Our target is a RidA family protein from Streptomyces. The site is a mostly helical surface, where a hydrophobic patch lies among acidic side chains.

Here is the target: MSSDAVRRISSGGPYEDAIGYSRAVRLPNGLVLVSGCTAADGGGPYDQAVAAFGVAFDALAQAGLGPEHVVRTRMYITHARDVDDVGRAHKELFDAVRPAASMIIVSGFVDPGMVVEVEVEAFGPVGEESA

And here is our starting minibinder, 80 residues long: RLRLLKNKKARRFAEKVVKFYEDNGIDYSVSFSGKYVVISASDGSVVIFAKKDDDVELKSYPATNEKLRRAVERALEEVR

Structure prediction before any mutation:
């Protein structure tokens, strides 16, 4: 056993090297923190929210967790009028899970075509095979 | 209703996923939005896929439910 108790998960995106971050990190206590996710495929606020959470769920899967382990979500939106569409996406994805959640209006994102960014925190048992 | 999916591969894929839930007594709901289909189940699992021309692009599937994961992977292979 080494002192590498934190696992770092990469998605291979270009910004990870440019800014020095990971797609997600898993702590030894079972907490997983997923970096902010946006979806590149466009669409309206509902579509962007679903796609962005899908990116987050893929990162959770690489950490051995799923949507059922999500305990915290944050939804950043650029327009107050999009609250209902993004909230509906969140309800459809998380109604059985009921994480702690925030929705926050921001002035914009690095990608100018994005109107939604999401981040998740998840908690679950340390993976089946930690050795 | 899944019959409303015009994309044949997407419909077949979704039918196999919901059959798994039905065979295991798990309640589920299906939502449609643009190119996305979201299947949410009472056990907290979520399957998200996109309709792409006459194909299916899986965006998310359960990580820890091995029976469902295998069913989703098999369903994807069977419709390709």
């Amino acid at each position: 056993m080494s002192s590498d108790a934190v696992r770092r998960i990469s998605s291979g995106g270009p910004y990870e090297d440019a800014i020095g971050y990971s797609r997600a990190v898993r702590l030894p206590n079972g907490l997983v923190l997923v970096s902010g996710c946006t979806a590149a495929d466009g669409g309206g606020p509902y579509d962007q929210a679903v796609a962005a959470f899908g990116v987050a769920f893929d990162a959770l899967a690489q950490a051995g967790l799923g949507p059922e382990h999500v305990v915290r979500t944050r939804m950043y939106i650029t327009h107050a009028r999009d609250v209902d569409d993004v909230g509906r996406a969140h309800k459809e994805l998380f109604d059985a899970v009921r994480p702690a959640a925030s929705m926050i209006i921001v002035s914009g994102f690095v990608d100018p075509g994005m109107v939604v960014e999401v981040e998740v925190e998840a908690f679950g048992p340390v993976g089946e095979e930690s050795a | 209703r899944l019959r409303l999916l015009k994309n044949k591969k997407a419909r077949r894929f979704a039918e196999k996923v919901v059959k798994f839930y039905e065979d295991n007594g798990i309640d589920y709901s299906v939502s449609f939005s643009g190119k996305y289909v979201v299947i949410s189940a009472s056990d907290g699992s979520v399957v998200i896929f996109a309709k792409k021309d006459d194909d299916v692009e899986l965006k998310s599937y359960p990580a820890t439910n091995e029976k469902l994961r295998r069913a989703v992977e098999r369903a994807l292979e069977e419709v390709r």

The binder sets Val46 and Ile48 of its third strand against that patch, formed by the target's Val50, Phe57, Pro67 and Leu93. Every structure and binding change we discuss is computed, not measured. We compare each mutant with the parent, meaning the best design so far.

## T64N

We begin with T64N, which the calculation disfavors. In the parent, this loop threonine rests against the target's Leu65 and His69 and hydrogen-bonds to Glu68. Asparagine is also polar but lacks the methyl group, so packing may suffer, though the mutant gives no reliable pose to check.

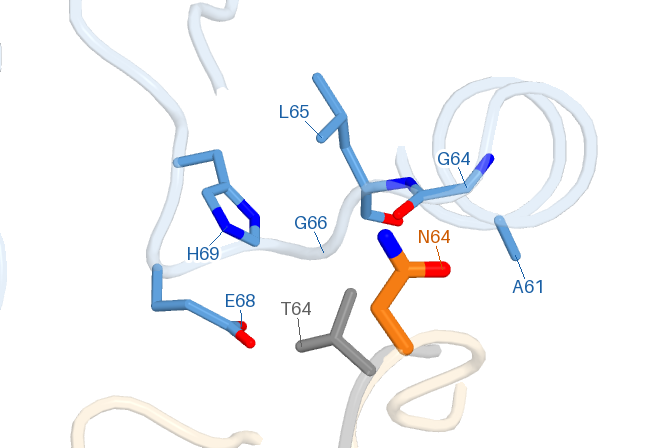
T64N is overlaid on the parent's pose near target Leu65, Glu68 and His69, with the old side chain gray, the new one orange and target residues blue. In every panel, a dashed line is a polar contact in that particular model; some don't hold up in repeat predictions, and the text doesn't count them.

## S33M

S33M underperforms in silico. The binder's Ser33, in a loop, touches target Tyr46 and hydrogen-bonds to Asp47. Methionine removes the hydroxyl and adds bulk. Either could matter, but the modelled complex is too uncertain to say which.

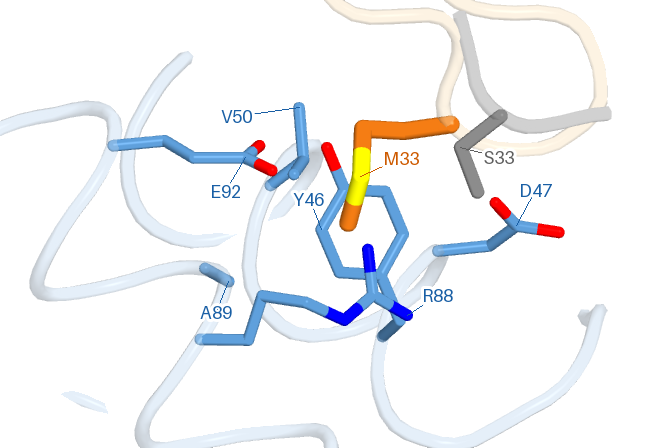
S33M is overlaid on the parent's pose near target Tyr46, Asp47 and Arg88.

## G44L

G44L is predicted to destabilize the complex. This third-strand glycine only grazes the target's Pro67, Glu68, Ala96 and Val97. The mutant cannot be placed with confidence; perhaps there is too little room for leucine.

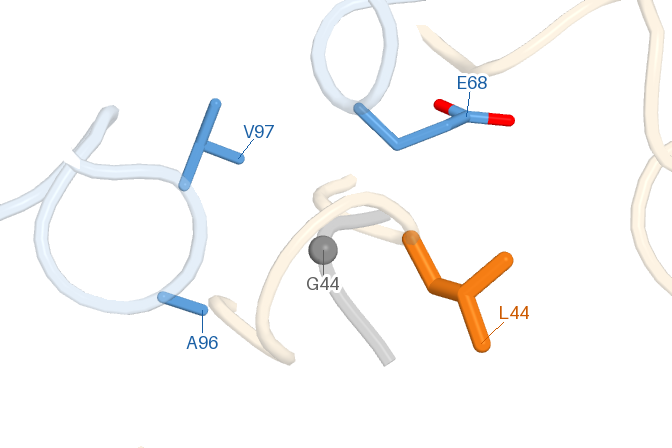
G44L is superimposed on the parent beside target Glu68, Ala96 and Val97.

## D43N

Next door, D43N is disfavored by the calculation. The loop aspartate hardly reaches target Glu68, and you might expect removing a negative charge near a glutamate to help. Yet no dependable pose emerges, and the contacts don't explain the loss.

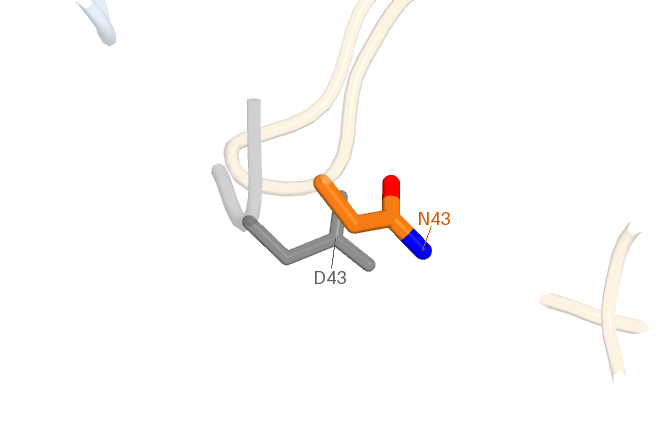
D43N is overlaid on the parent's pose, with no target residue close enough to draw.

## D43Q

The longer amide of D43Q also underperforms in silico, again without a trustworthy pose. Both mutations remove the charge, so aspartate may serve some purpose beyond direct contact, perhaps within the binder. Our parent is still the starting design.

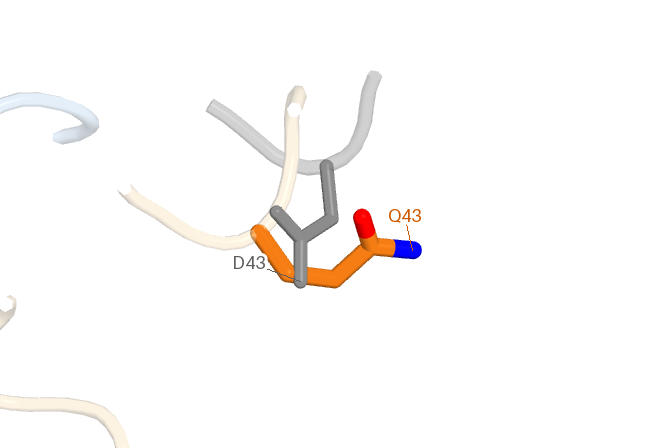
D43Q is superimposed on the parent, with no target residue within drawing range.

## Y36H

Y36H, on the second strand, is strongly favored by the calculation. Tyrosine hydrogen-bonds to target Asp41 and lies against Asp47, Val50 and Ala51. Histidine keeps the packing with Asp47 and Val50 and now hydrogen-bonds to Asp47, including through its backbone.

The surroundings change too. The binder's Lys35 trades its salt bridge with target Asp41 for packing and a backbone hydrogen bond to Asp47. Binder Lys59 takes over the bridge, and binder Ser33 loses touch with target Tyr46. The smaller ring plausibly lets this segment settle around Asp47. We carry Y36H forward.

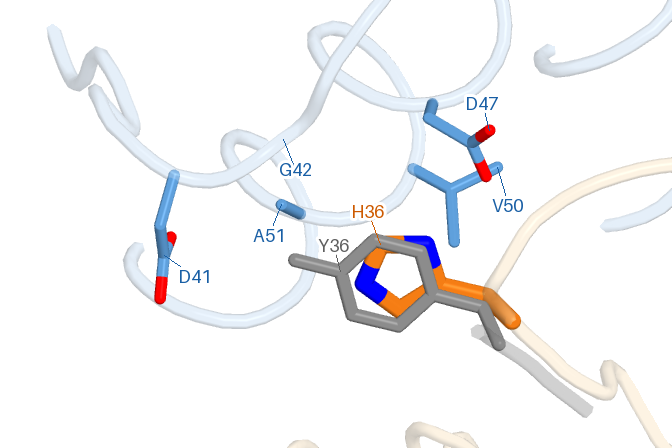
Y36H is shown with target Asp41, Asp47, Val50 and Ala51.

## S60Y

S60Y is predicted to stabilize the complex. The loop serine contacts target Phe57, while tyrosine reaches both Phe57 and Pro67. An aromatic ring suits those partners and probably covers more of the hydrophobic patch. This mutant becomes the parent.

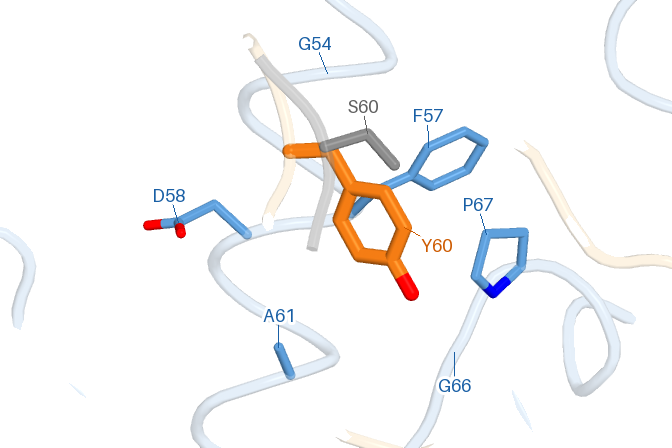
S60Y is shown with target Phe57, Asp58 and Pro67.

## T64K

The calculation is essentially indifferent to T64K. Threonine's packing with target Leu65 and hydrogen bond to Glu68 give way to glancing contact with Ala61 and Gly64. Elsewhere, binder Ser33 gains a hydrogen bond to target Arg88, which may compensate. We keep threonine.

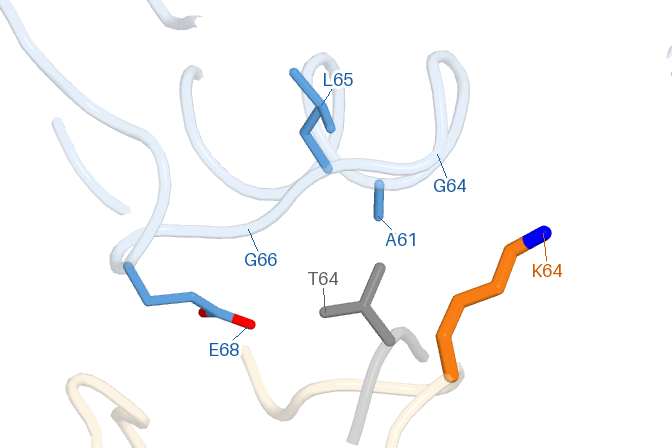
T64K appears beside target Ala61, Gly64, Leu65 and Glu68.

## G44F

G44F underperforms badly in silico. Where glycine just brushes the target around Glu68 and Ala96, we now have a large ring and no credible pose. Together with the leucine result, this suggests a shortage of space.

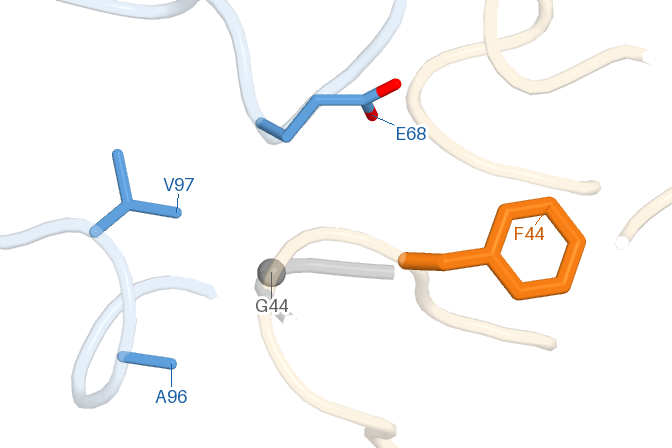
G44F is overlaid on the parent's pose near target Glu68, Ala96 and Val97.

## V46L

V46L is disfavored by the calculation. On the third strand, leucine retains valine's contacts with target Pro67 and Leu93 and adds Phe57, while binder Ser33 gains a bond to target Arg88. So the contacts don't account for the result. Possibly the beta-branched valine suits the strand better.

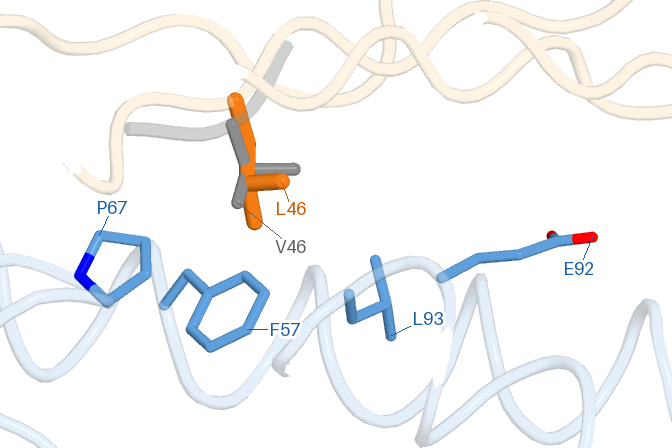
V46L is shown among target Phe57, Pro67 and Leu93.

## H36N

H36N performs about as well as the parent in silico. Asparagine loses histidine's hydrogen bonds to target Asp47 and merely skims Asp47, Val50 and Ala51. Meanwhile, binder Ser31 exchanges packing against target Glu92 for a hydrogen bond to Tyr46. Being smaller than tyrosine may therefore matter more here than histidine's particular bonds. The parent keeps histidine.

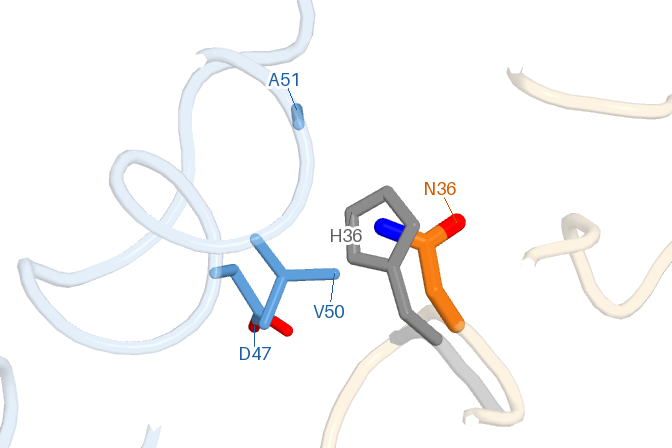
H36N appears with target Asp47, Val50 and Ala51.

## K35H

K35H is predicted to destabilize the complex severely. This loop lysine lies against target Asp47 and bonds to it through the backbone. Histidine is shorter, stiffer and mostly neutral, so it may suit this acidic corner poorly, although we have no reliable pose to inspect.

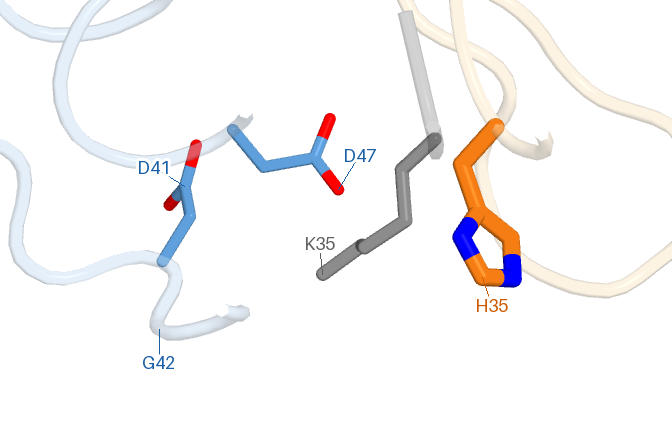
K35H is superimposed on the parent near target Asp41, Gly42 and Asp47.

## K59R

K59R outperforms the parent in silico. In the current parent, this loop lysine no longer bridges to target Asp41 and only brushes Ala51, Gly54 and Val55. Arginine makes that salt bridge, probably helped by its reach and broad charged group. Binder Ser33 also bonds to target Arg88, and binder Gly44 forms a backbone-to-backbone hydrogen bond with target Glu68. We carry K59R forward.

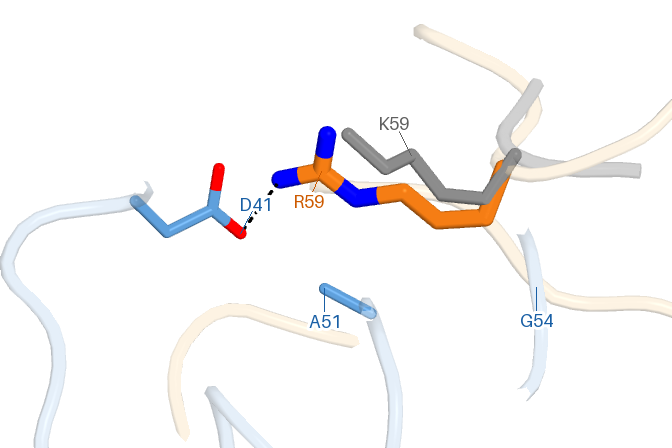
K59R is shown with target Asp41, Ala51 and Gly54.

## S40R

The calculation strongly disfavors S40R. On the second strand, arginine preserves serine's hydrogen bond to the backbone of target Glu92 and adds packing there. But binder Val38 loses contact with Glu92, and binder Gly44 loses its bond to target Glu68. The long side chain may wedge its neighbors away.

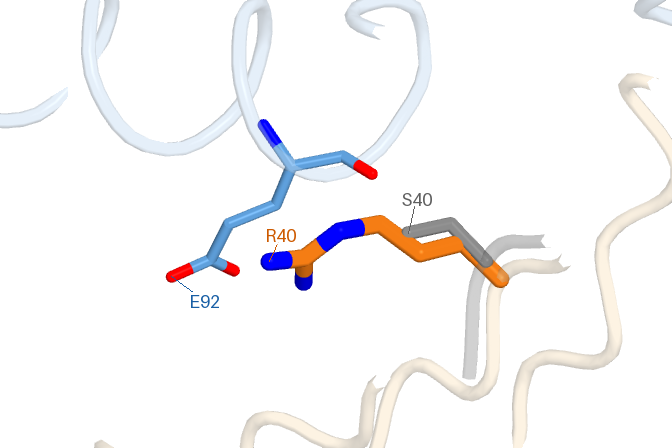
S40R appears beside target Glu92.

## S31G

S31G is predicted to destabilize the complex. This first-strand serine touches target Glu92 and hydrogen-bonds to it, whereas glycine scarcely reaches Glu92 or Tyr46. Binder Val38 gains contact with target Leu93, but binder Gly44 loses its backbone bond. Both the missing hydroxyl and a more flexible strand could contribute.

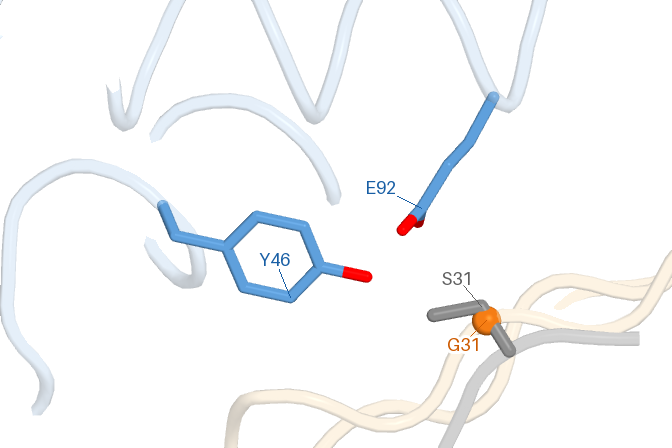
S31G is shown with target Tyr46 and Glu92.

## G44F in the Arg59 parent

In this parent, G44F is again heavily disfavored by the calculation. The glycine being replaced now has a backbone hydrogen bond with target Glu68, and the mutant yields no convincing pose. A ring probably prevents so close an approach.

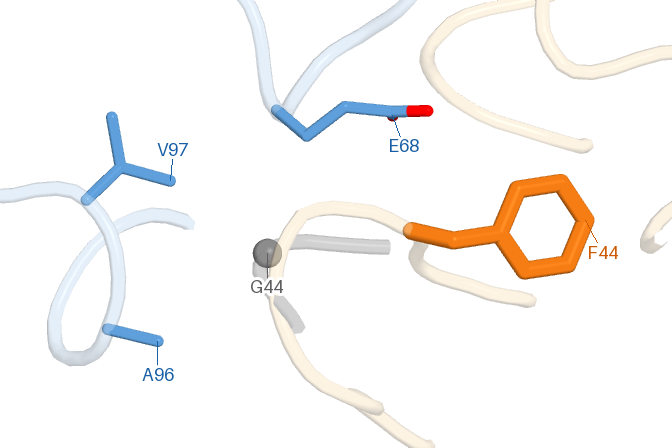
G44F is overlaid on the Arg59 parent near target Glu68, Ala96 and Val97.

## What this target wants

Our best design combines Y36H, S60Y and K59R, and it far outperforms the start in silico.

Here is its sequence: RLRLLKNKKARRFAEKVVKFYEDNGIDYSVSFSGKHVVISASDGSVVIFAKKDDDVELRYYPATNEKLRRAVERALEEVR

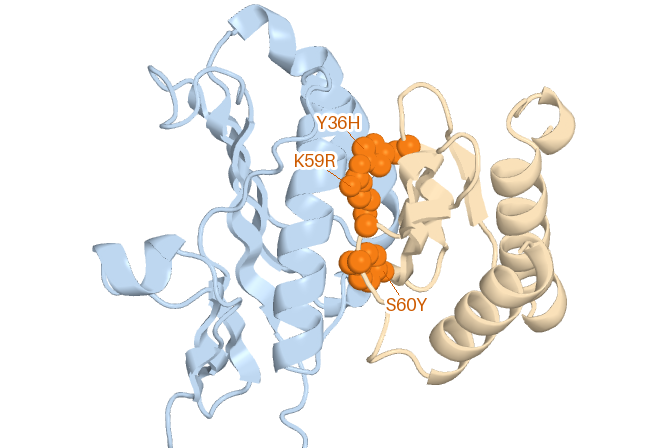
The whole final complex shows the target in pale blue and the binder in pale orange, with the side chains changed by Y36H, S60Y and K59R as orange spheres.

In this confidently modelled interface, the predictions favor a hydrophobic center with polar contacts around it. The binder's Val46, Ile48 and aromatic Tyr60 together cover the target's Phe57, Pro67 and Leu93, while binder Val38 meets target Val50 and Glu92. Facing the target's Asp41 and Asp47, the preference is for arginine at binder position 59, lysine at 35, and a compact polar residue at 36, either histidine or asparagine.

The predictions also favor keeping the binder's small serines at 31, 33 and 40 for hydrogen bonds to target Glu92 and Arg88, along with aspartate at 43 and glycine at 44. At binder position 64, threonine serves and lysine is tolerated, but asparagine is disfavored, as is leucine at 46. Above all, they advise against bulk at 40 or 44 and against histidine at 35.